# Exploring antibody replacements against a DUF4258 domain-containing protein

The target is a DUF4258 domain-containing protein from unclassified Candidatus Omnitrophota.

Target sequence: MVLKFEPWGDDPIFEWDEHNQEKIWIHGIRDFEAEECFENKHFVVPHPKAKSQPEKYRDRFIVRGITEGGRKLLVVVQHKAGTTVRVITAWEE

Starting antibody Fv, numbered sequentially along each chain: VH: EVQLQQSGVELVRAGSSVKMSCKASGYTFTSHDINWVKQRPGQGLEWIGYNTPSDDITTYNEKFKGKTTLTVDKSSNTAYMQLRSLTSEDSAVYFCARPEDEDLPNYLGYWGQGTTLTVSS VL: DIQMTQIPSSLSASLGDRVSISCRASQDLSFLLNWYQQKPDGTIKLLIYFANSLQSGVPSRFSGSGSGTDYSLTISNLEQEDIATYFCQQAFDDLITFGGGTKLEIK

Backbone model:
Amino acid sequence: MVLKFEPWGDDPIFEWDEHNQEKIWIHGIRDFEAEECFENKHFVVPHPKAKSQPEKYRDRFIVRGITEGGRKLLVVVQHKAGTTVRVITAWEE
Amino acid sequence: EVQLQQSGVELVRAGSSVKMSCKASGYTFTSHDINWVKQRPGQGLEWIGYNTPSDDITTYNEKFKGKTTLTVDKSSNTAYMQLRSLTSEDSAVYFCARPEDEDLPNYLGYWGQGTTLTVSS
Amino acid sequence: DIQMTQIPSSLSASLGDRVSISCRASQDLSFLLNWYQQKPDGTIKLLIYFANSLQSGVPSRFSGSGSGTDYSLTISNLEQEDIATYFCQQAFDDLITFGGGTKLEIK
Repeated sequence: MVLKFEPWGDDPIFEWDEHNQEKIWIHGIRDFEAEECFENKHFVVPHPKAKSQPEKYRDRFIVRGITEGGRKLLVVVQHKAGTTVRVITAWEE
Repeated sequence: EVQLQQSGVELVRAGSSVKMSCKASGYTFTSHDINWVKQRPGQGLEWIGYNTPSDDITTYNEKFKGKTTLTVDKSSNTAYMQLRSLTSEDSAVYFCARPEDEDLPNYLGYWGQGTTLTVSS
Repeated sequence: DIQMTQIPSSLSASLGDRVSISCRASQDLSFLLNWYQQKPDGTIKLLIYFANSLQSGVPSRFSGSGSGTDYSLTISNLEQEDIATYFCQQAFDDLITFGGGTKLEIK
């Protein structure tokens, strides 16, 4: 089900480190491109494992959005405390 | 190159058990779930469950709980499926499959060749 | 469980034709739907993920569409190698379910 209200609100704070930046760079995606998906047209759904493994996945989501450059991305995220979001991986569609 | 190599054809008697294998190569075995899928002759695909090798935790389709046991051997990079109390309804091809991505687990990008099981009375 | 209804169960078409296969879910899948191809020798491969994203190495004559509960796989310019059975699969939750399959034949 597409979420009407995103857990991180309208203005998420992104958690980046070398690990997740390099992980999405393997797929040719920059950190700023993943962030753009949250500001442009997008939708958010719960992670498919959220029901079966809630301990691990209740705070994970899939964001399907578009970058300023027009790239369509699939972004897997973890909602942290408050408005903080950690990008887990990203793929271009 | 990711490969899933399944064990060979099985011909077994009704009432017995069988254990088939799926040997993984070309990736870090503990990084992705191993799914199992049943296909009866001339019929569609039915999902059995998956094992998460890092924790050796299994998630089952409720229909197959009690009929199947999914396990792994990390030292040999091999997943196993055991079927018990075999009947003719268990005659099918069984596939193992791995997700394309460790973080998007429900799209199965890699498939084994299948193991044909025939249960005789 | 999320029920998947796939239509037609079989389909016969000519080389060069455009064909479509329908998949309906018992609930909104939010684009979390995949398509698989099973060749006559039994081998299975992923064709399309997230309703309309082409898997690497899949010819562009394959396309996916749809939203909500209704999805389609379209094959344009049918080729001999497209003889196969096609399955949709919901990826919305961890209780994976497949459509009943569509057997495609070239007449």

All structures and binding effects described here are computed, not measured.

## Light phenylalanine 31 to methionine and light aspartate 94 to glutamate

This mutant ranks lower than the starting design, which remains the current lead. In CDR-L1, Phe31 packs against target Phe43, whereas methionine lies against target Arg64. In CDR-L3, Glu94 keeps the hydrogen bond to target Ser52 but loses aspartate's backbone bond to Pro48 and its packing on Lys49. The longer side chain may fit this loop less well.

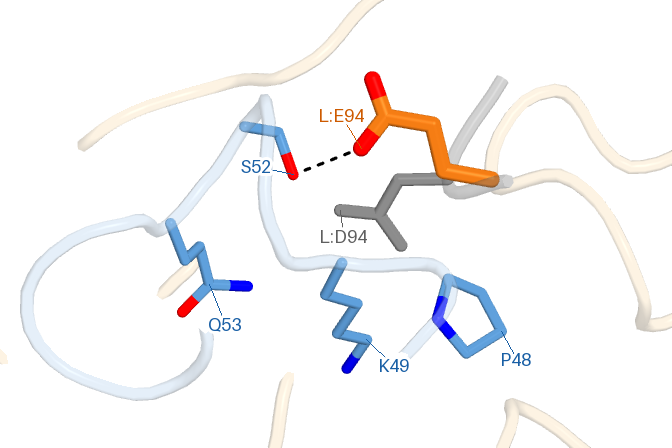
Light aspartate 94 (gray) to glutamate (orange), with target Pro48, Lys49, Ser52 and Gln53 (blue). Each close-up shows one of several predicted models, with close polar atoms joined by dashes; a bond that most other predictions lack is treated as absent in the text.

## Heavy tyrosine 107 to histidine and light phenylalanine 31 to tyrosine

Predicted affinity is essentially unchanged, and the current lead stays. Neither residue at heavy 107, in CDR-H3, holds a steady target contact. Light Tyr31 rests on target Phe43 as phenylalanine does, suggesting that either aromatic ring serves.

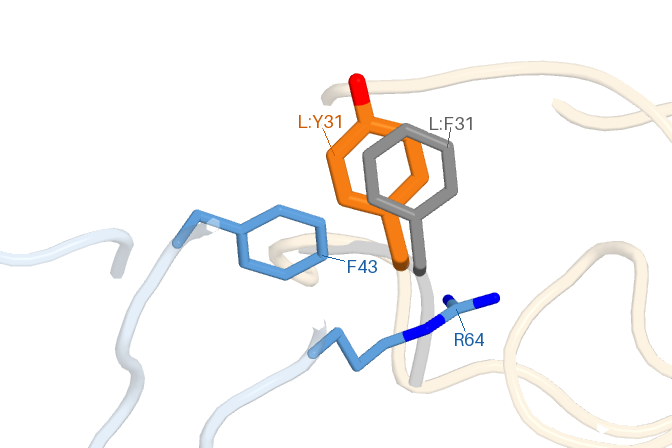
Light phenylalanine 31 to tyrosine, with target Phe43 and Arg64.

## Heavy aspartate 101 to glycine and light tyrosine 49 to aspartate

The predicted effect is neutral, so neither replacement is kept. Glycine gives up the hydrogen bond and most of the packing between CDR-H3 Asp101 and target Trp91. In the light framework, Asp49 abandons target Leu74 and brings a like charge near target Glu93. New heavy-chain contacts with target His47 and Pro48 may compensate.

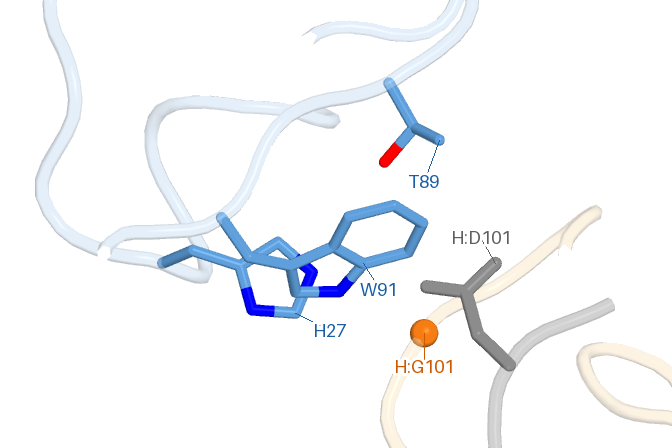
Heavy aspartate 101 to glycine, with target His27, Thr89 and Trp91.

## Heavy aspartate 33 to asparagine and light leucine 32 to valine

Predicted affinity decreases sharply, and the pair is dropped. Heavy Asp33, in CDR-H1, forms a salt bridge with target Lys49, while light Leu32 only grazes target Val45 and Ile62. The mutant cannot be placed reliably on the target, so its contacts are unknown. Removing the charge is a plausible cause, though valine may contribute.

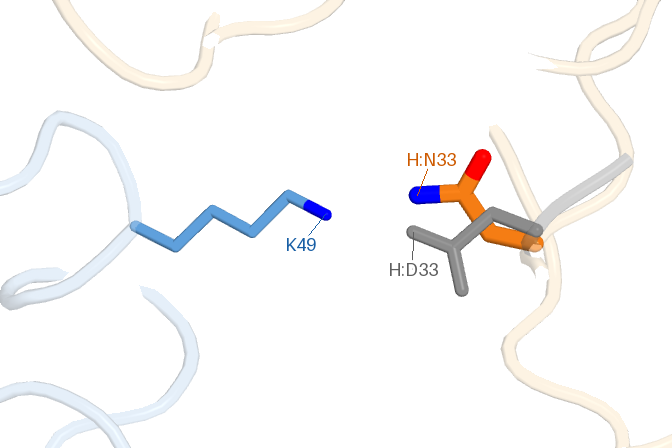
Heavy aspartate 33 to asparagine, with target Lys49.

## Heavy aspartate 33 to isoleucine and light phenylalanine 92 to proline

The mutant ranks below the current lead and is set aside. Uncharged Ile33 cannot form the salt bridge and scarcely reaches target Lys49. In CDR-L3, proline loses the ring that covers target Met1. Light Asp94 now pairs with Lys49, apparently without making up for these losses.

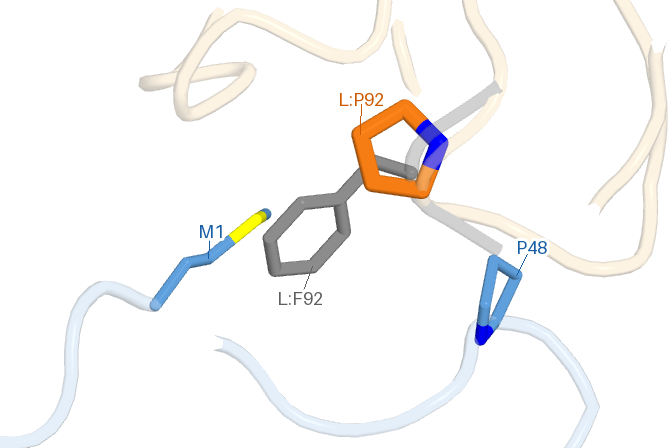
Light phenylalanine 92 to proline, with target Met1 and Pro48.

## Heavy aspartate 103 to leucine, heavy asparagine 106 to glutamine and light serine 53 to histidine

Together these have a negative predicted effect, and none is kept. CDR-H3 Leu103 retains the backbone bond to target His47 and the packing on Ile88 and Thr89, but forfeits salt bridges with Lys23 and Arg60. This basic patch probably favors an acid. Heavy 106 stays peripheral, while His53 in CDR-L2 loses serine's hydrogen bond to target Glu93.

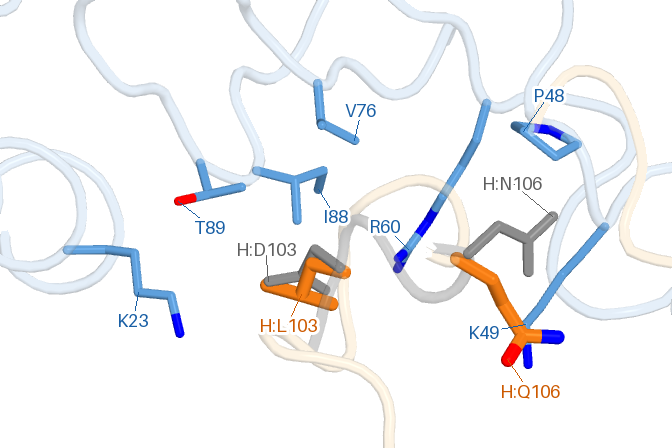
Heavy aspartate 103 to leucine and asparagine 106 to glutamine, with target Lys23, Pro48, Lys49, Arg60, Val76, Ile88 and Thr89.

## Light asparagine 52 to aspartate and light phenylalanine 92 to tyrosine

This mutant ranks about level with the current lead, which stands. In CDR-L2, Asp52 loses asparagine's hydrogen bond to target Arg64 and sits near the similarly charged Glu93. Tyr92 trades packing on target Met1 for a hydrogen bond to its backbone. The changes may offset each other, or each may matter little.

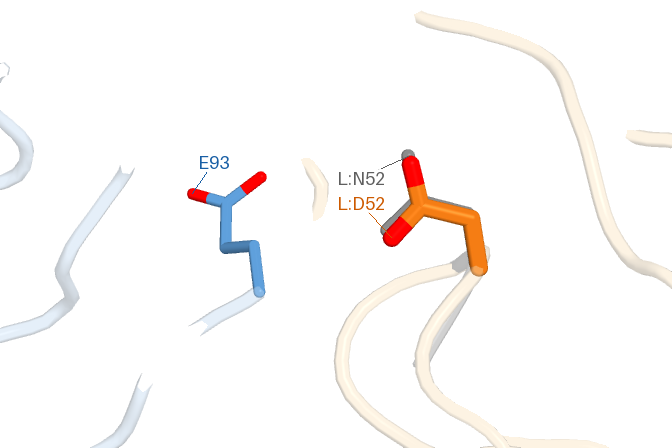
Light asparagine 52 to aspartate, with target Glu93 and the old binder laid onto the new pose.

## Heavy aspartate 33 to serine and light phenylalanine 50 to leucine

Predicted affinity decreases, leaving the current lead in place. Ser33 loses the salt bridge to target Lys49. In CDR-L2, Phe50 covers target Ile62, Arg64 and Leu74 and makes a backbone bond to Arg64, whereas leucine packs against Trp91 instead. Heavy Glu102 also loses its salt bridge with target Lys23.

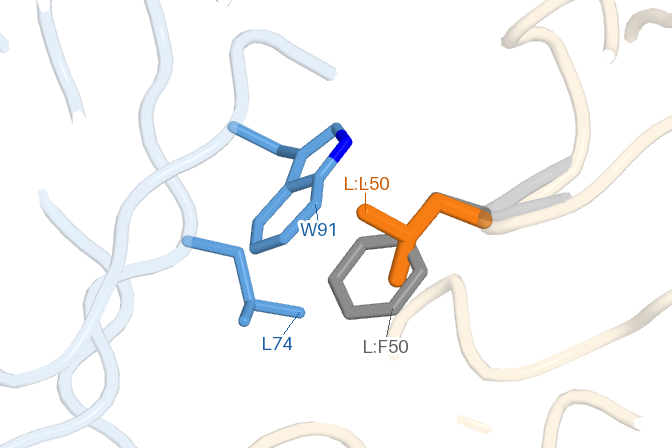
Light phenylalanine 50 to leucine, with target Leu74 and Trp91 and the old binder laid onto the new pose.

## Light tyrosine 49 to glutamine and light phenylalanine 50 to leucine

The ranking hardly moves, and the pair is not adopted. Gln49 leaves target Leu74 and only brushes Trp91, while Leu50 keeps the packing on Leu74 alone. Leucine's tolerance here suggests that the previous decline owes more to losing heavy Asp33.

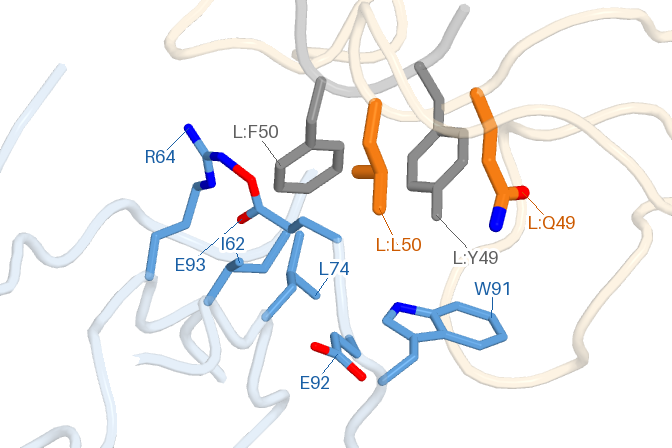
Light phenylalanine 50 to leucine and tyrosine 49 to glutamine, with target Ile62, Arg64, Leu74, Trp91, Glu92 and Glu93.

## Heavy aspartate 101 to phenylalanine and light phenylalanine 92 to tyrosine

The predicted effect is strongly positive, and this mutant becomes the current lead. Heavy Phe101 gives up the hydrogen bond to target Trp91 but packs against it with an aromatic ring, which should be easier to bury than a charge. Light Tyr92 both packs on target Met1 and bonds to its backbone. Tyr92 also appears in an earlier neutral mutant, which hints at Phe101 as the larger contributor, but neither is tested alone.

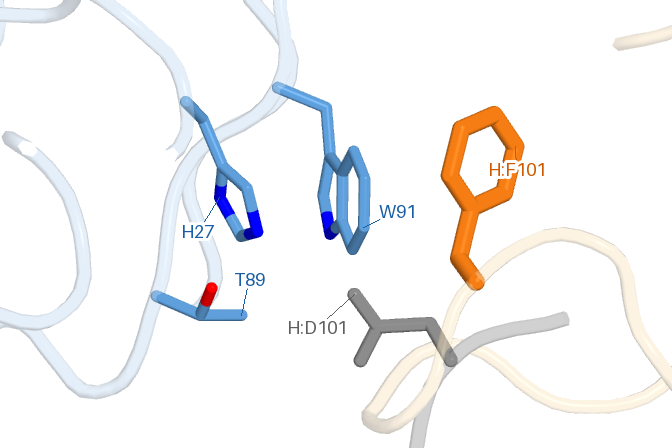
Heavy aspartate 101 to phenylalanine, with target His27, Thr89 and Trp91.

## Heavy glutamate 102 to phenylalanine and light tyrosine 49 to histidine

This combination ranks lower than the current lead and is discarded. CDR-H3 Phe102 packs against target Lys23 and Trp91 in place of glutamate's salt bridge. Heavy Asp103 also loses its bridge to Lys23, perhaps leaving that charge poorly compensated. Light His49 loses tyrosine's already faint target contacts.

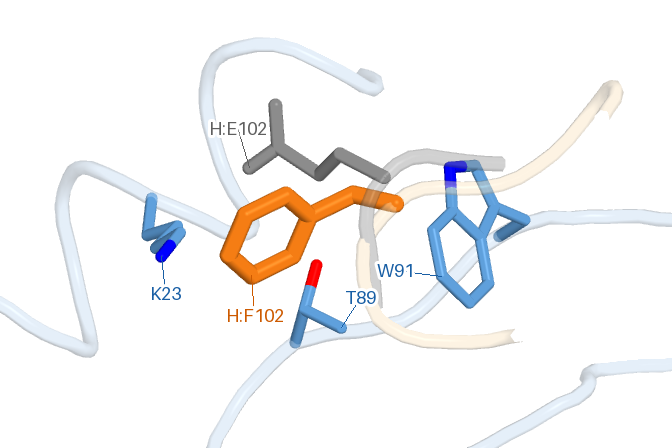
Heavy glutamate 102 to phenylalanine, with target Lys23, Thr89 and Trp91.

## Heavy proline 53 to isoleucine, heavy glutamate 100 to aspartate and heavy aspartate 103 to glutamate

Predicted affinity increases, and all three replacements enter the current lead. Glu103 keeps the backbone bond to target His47, adds another hydrogen bond to it, packs on His47 and Val76, and switches its salt bridge from Lys23 to Arg60. Its extra reach may help.

Heavy 53 and 100 make no steady target contact before or after. However, CDR-H2 Thr52 gains hydrogen bonds to target Lys49 and Gln53, and heavy Asp55 pairs with target Lys56. Replacing the nearby proline may reshape that loop, so the credit cannot be assigned.

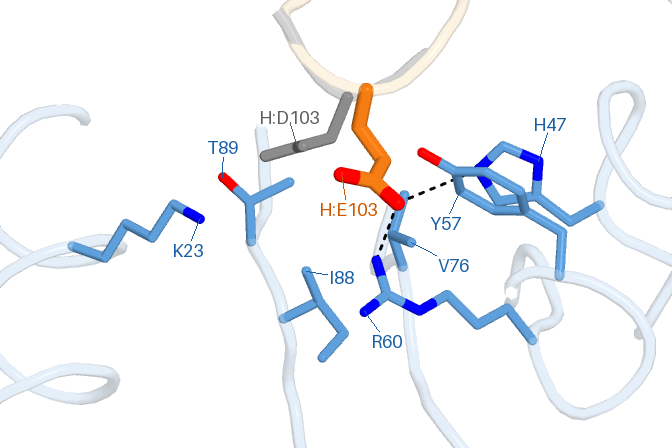
Heavy aspartate 103 to glutamate, with target Lys23, His47, Tyr57, Arg60, Val76, Ile88 and Thr89.

## Heavy threonine 52 to glutamate, light serine 30 to glycine and light aspartate 93 to serine

The net predicted effect is negligible, so the current lead is retained. Heavy Glu52 forms salt bridges with target Lys49 and Lys56, keeps the bond to Gln53 and adds one to Tyr57. Meanwhile, light Gly30 loses serine's hold on target Met1 and Val2, and light Ser93 loses the packing on target Lys51. Gains and losses may cancel.

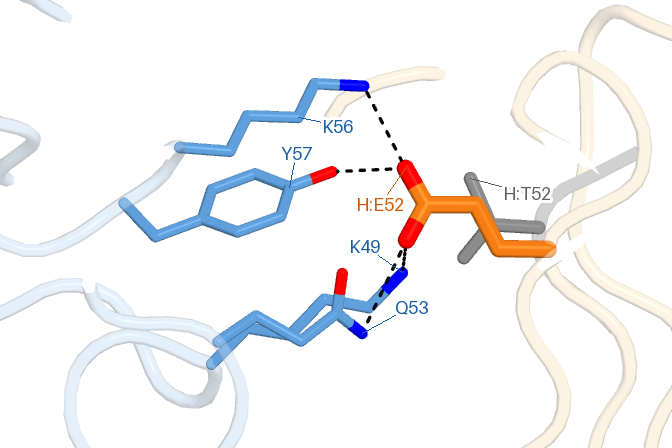
Heavy threonine 52 to glutamate, with target Lys49, Gln53, Lys56 and Tyr57.

## Light aspartate 94 to asparagine and light leucine 95 to phenylalanine

These CDR-L3 replacements decrease predicted affinity and are not carried forward. Asn94 preserves the packing and the hydrogen bond to target Ser52, but loses the backbone bond to Pro48 and the negative charge beside Lys49. Phe95 loses leucine's contact with target Lys51. Either could loosen the fit against this lysine-rich stretch.

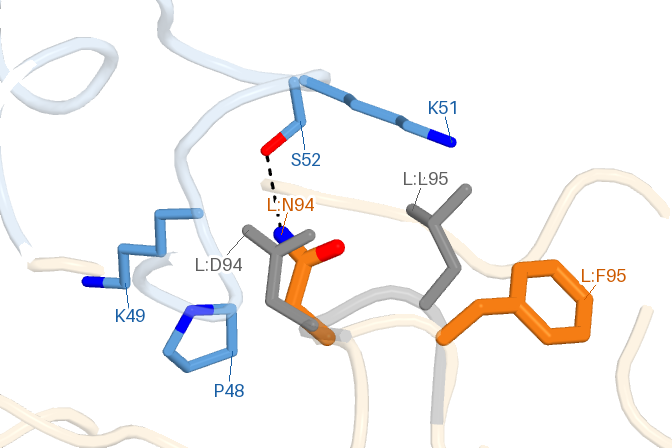
Light aspartate 94 to asparagine and leucine 95 to phenylalanine, with target Pro48, Lys49, Lys51 and Ser52.

## Heavy leucine 104 to isoleucine and heavy tyrosine 107 to valine

The mutant ranks higher and takes over as the current lead. CDR-H3 Leu104 packs on target His47, Pro48, Ile62 and Val76, while isoleucine keeps Ile62 and reaches Trp91. Heavy Pro105 gains packing on target Pro48, and light Phe31 on target Val45. Isoleucine's branching may suit this hydrophobic surface, though Val107, with no steady target contact, could act indirectly.

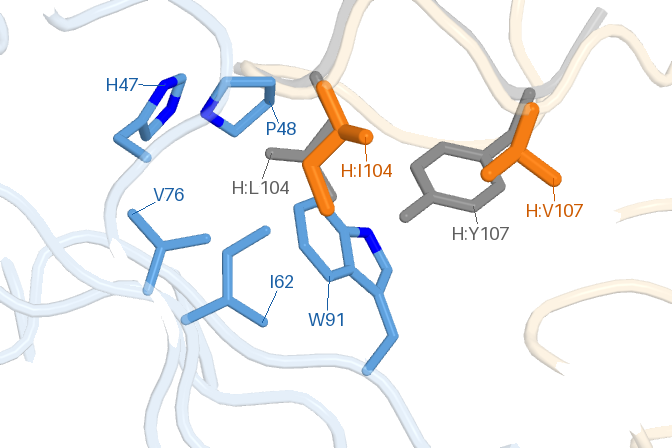
Heavy leucine 104 to isoleucine and tyrosine 107 to valine, with target His47, Pro48, Ile62, Val76 and Trp91.

## The resulting design

The best design carries heavy Ile53, Asp100, Phe101, Glu103, Ile104 and Val107, plus light Tyr92. It ranks far higher than the start, with a confidently predicted interface.

Final sequence: VH: EVQLQQSGVELVRAGSSVKMSCKASGYTFTSHDINWVKQRPGQGLEWIGYNTISDDITTYNEKFKGKTTLTVDKSSNTAYMQLRSLTSEDSAVYFCARPDFEEIPNVLGYWGQGTTLTVSS VL: DIQMTQIPSSLSASLGDRVSISCRASQDLSFLLNWYQQKPDGTIKLLIYFANSLQSGVPSRFSGSGSGTDYSLTISNLEQEDIATYFCQQAYDDLITFGGGTKLEIK

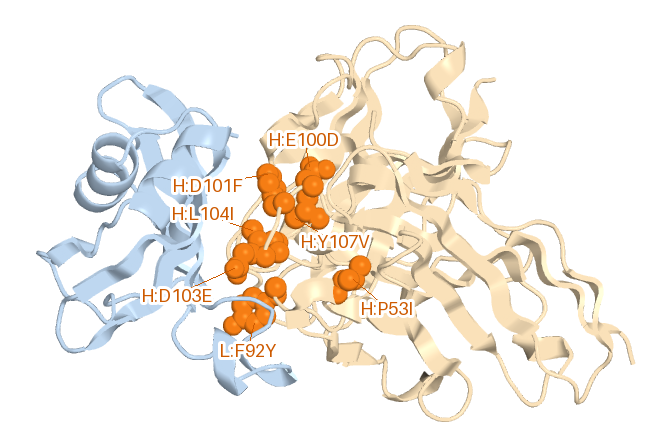
The final complex, with the target pale blue, the binder pale orange and side chains that differ from the start as orange spheres.

## What this target wants from a binder

The predictions favor hydrophobic side chains over the target's strands: phenylalanine at heavy 101 against Leu74 and Trp91, isoleucine at heavy 104 against Ile62 and Trp91, and an aromatic ring at light 31 against Phe43. Light 49 and 50 appear more tolerant.

Around that core, they favor acids facing the target's basic residues: heavy Asp33 at Lys49, heavy Glu103 at Arg60 and heavy Asp55 at Lys56. Hydrogen bonds secure the edges, with light Asp94 at target Pro48 and Ser52, and light Ser30 and Tyr92 at the target's amino terminus.

The changes to avoid are those found in lower-ranking mutants, chiefly removing the charge at heavy 33, 102 or 103, lengthening or neutralizing light Asp94, and losing the ring at light 31 or 92. Because every replacement comes with others, these preferences remain inferences.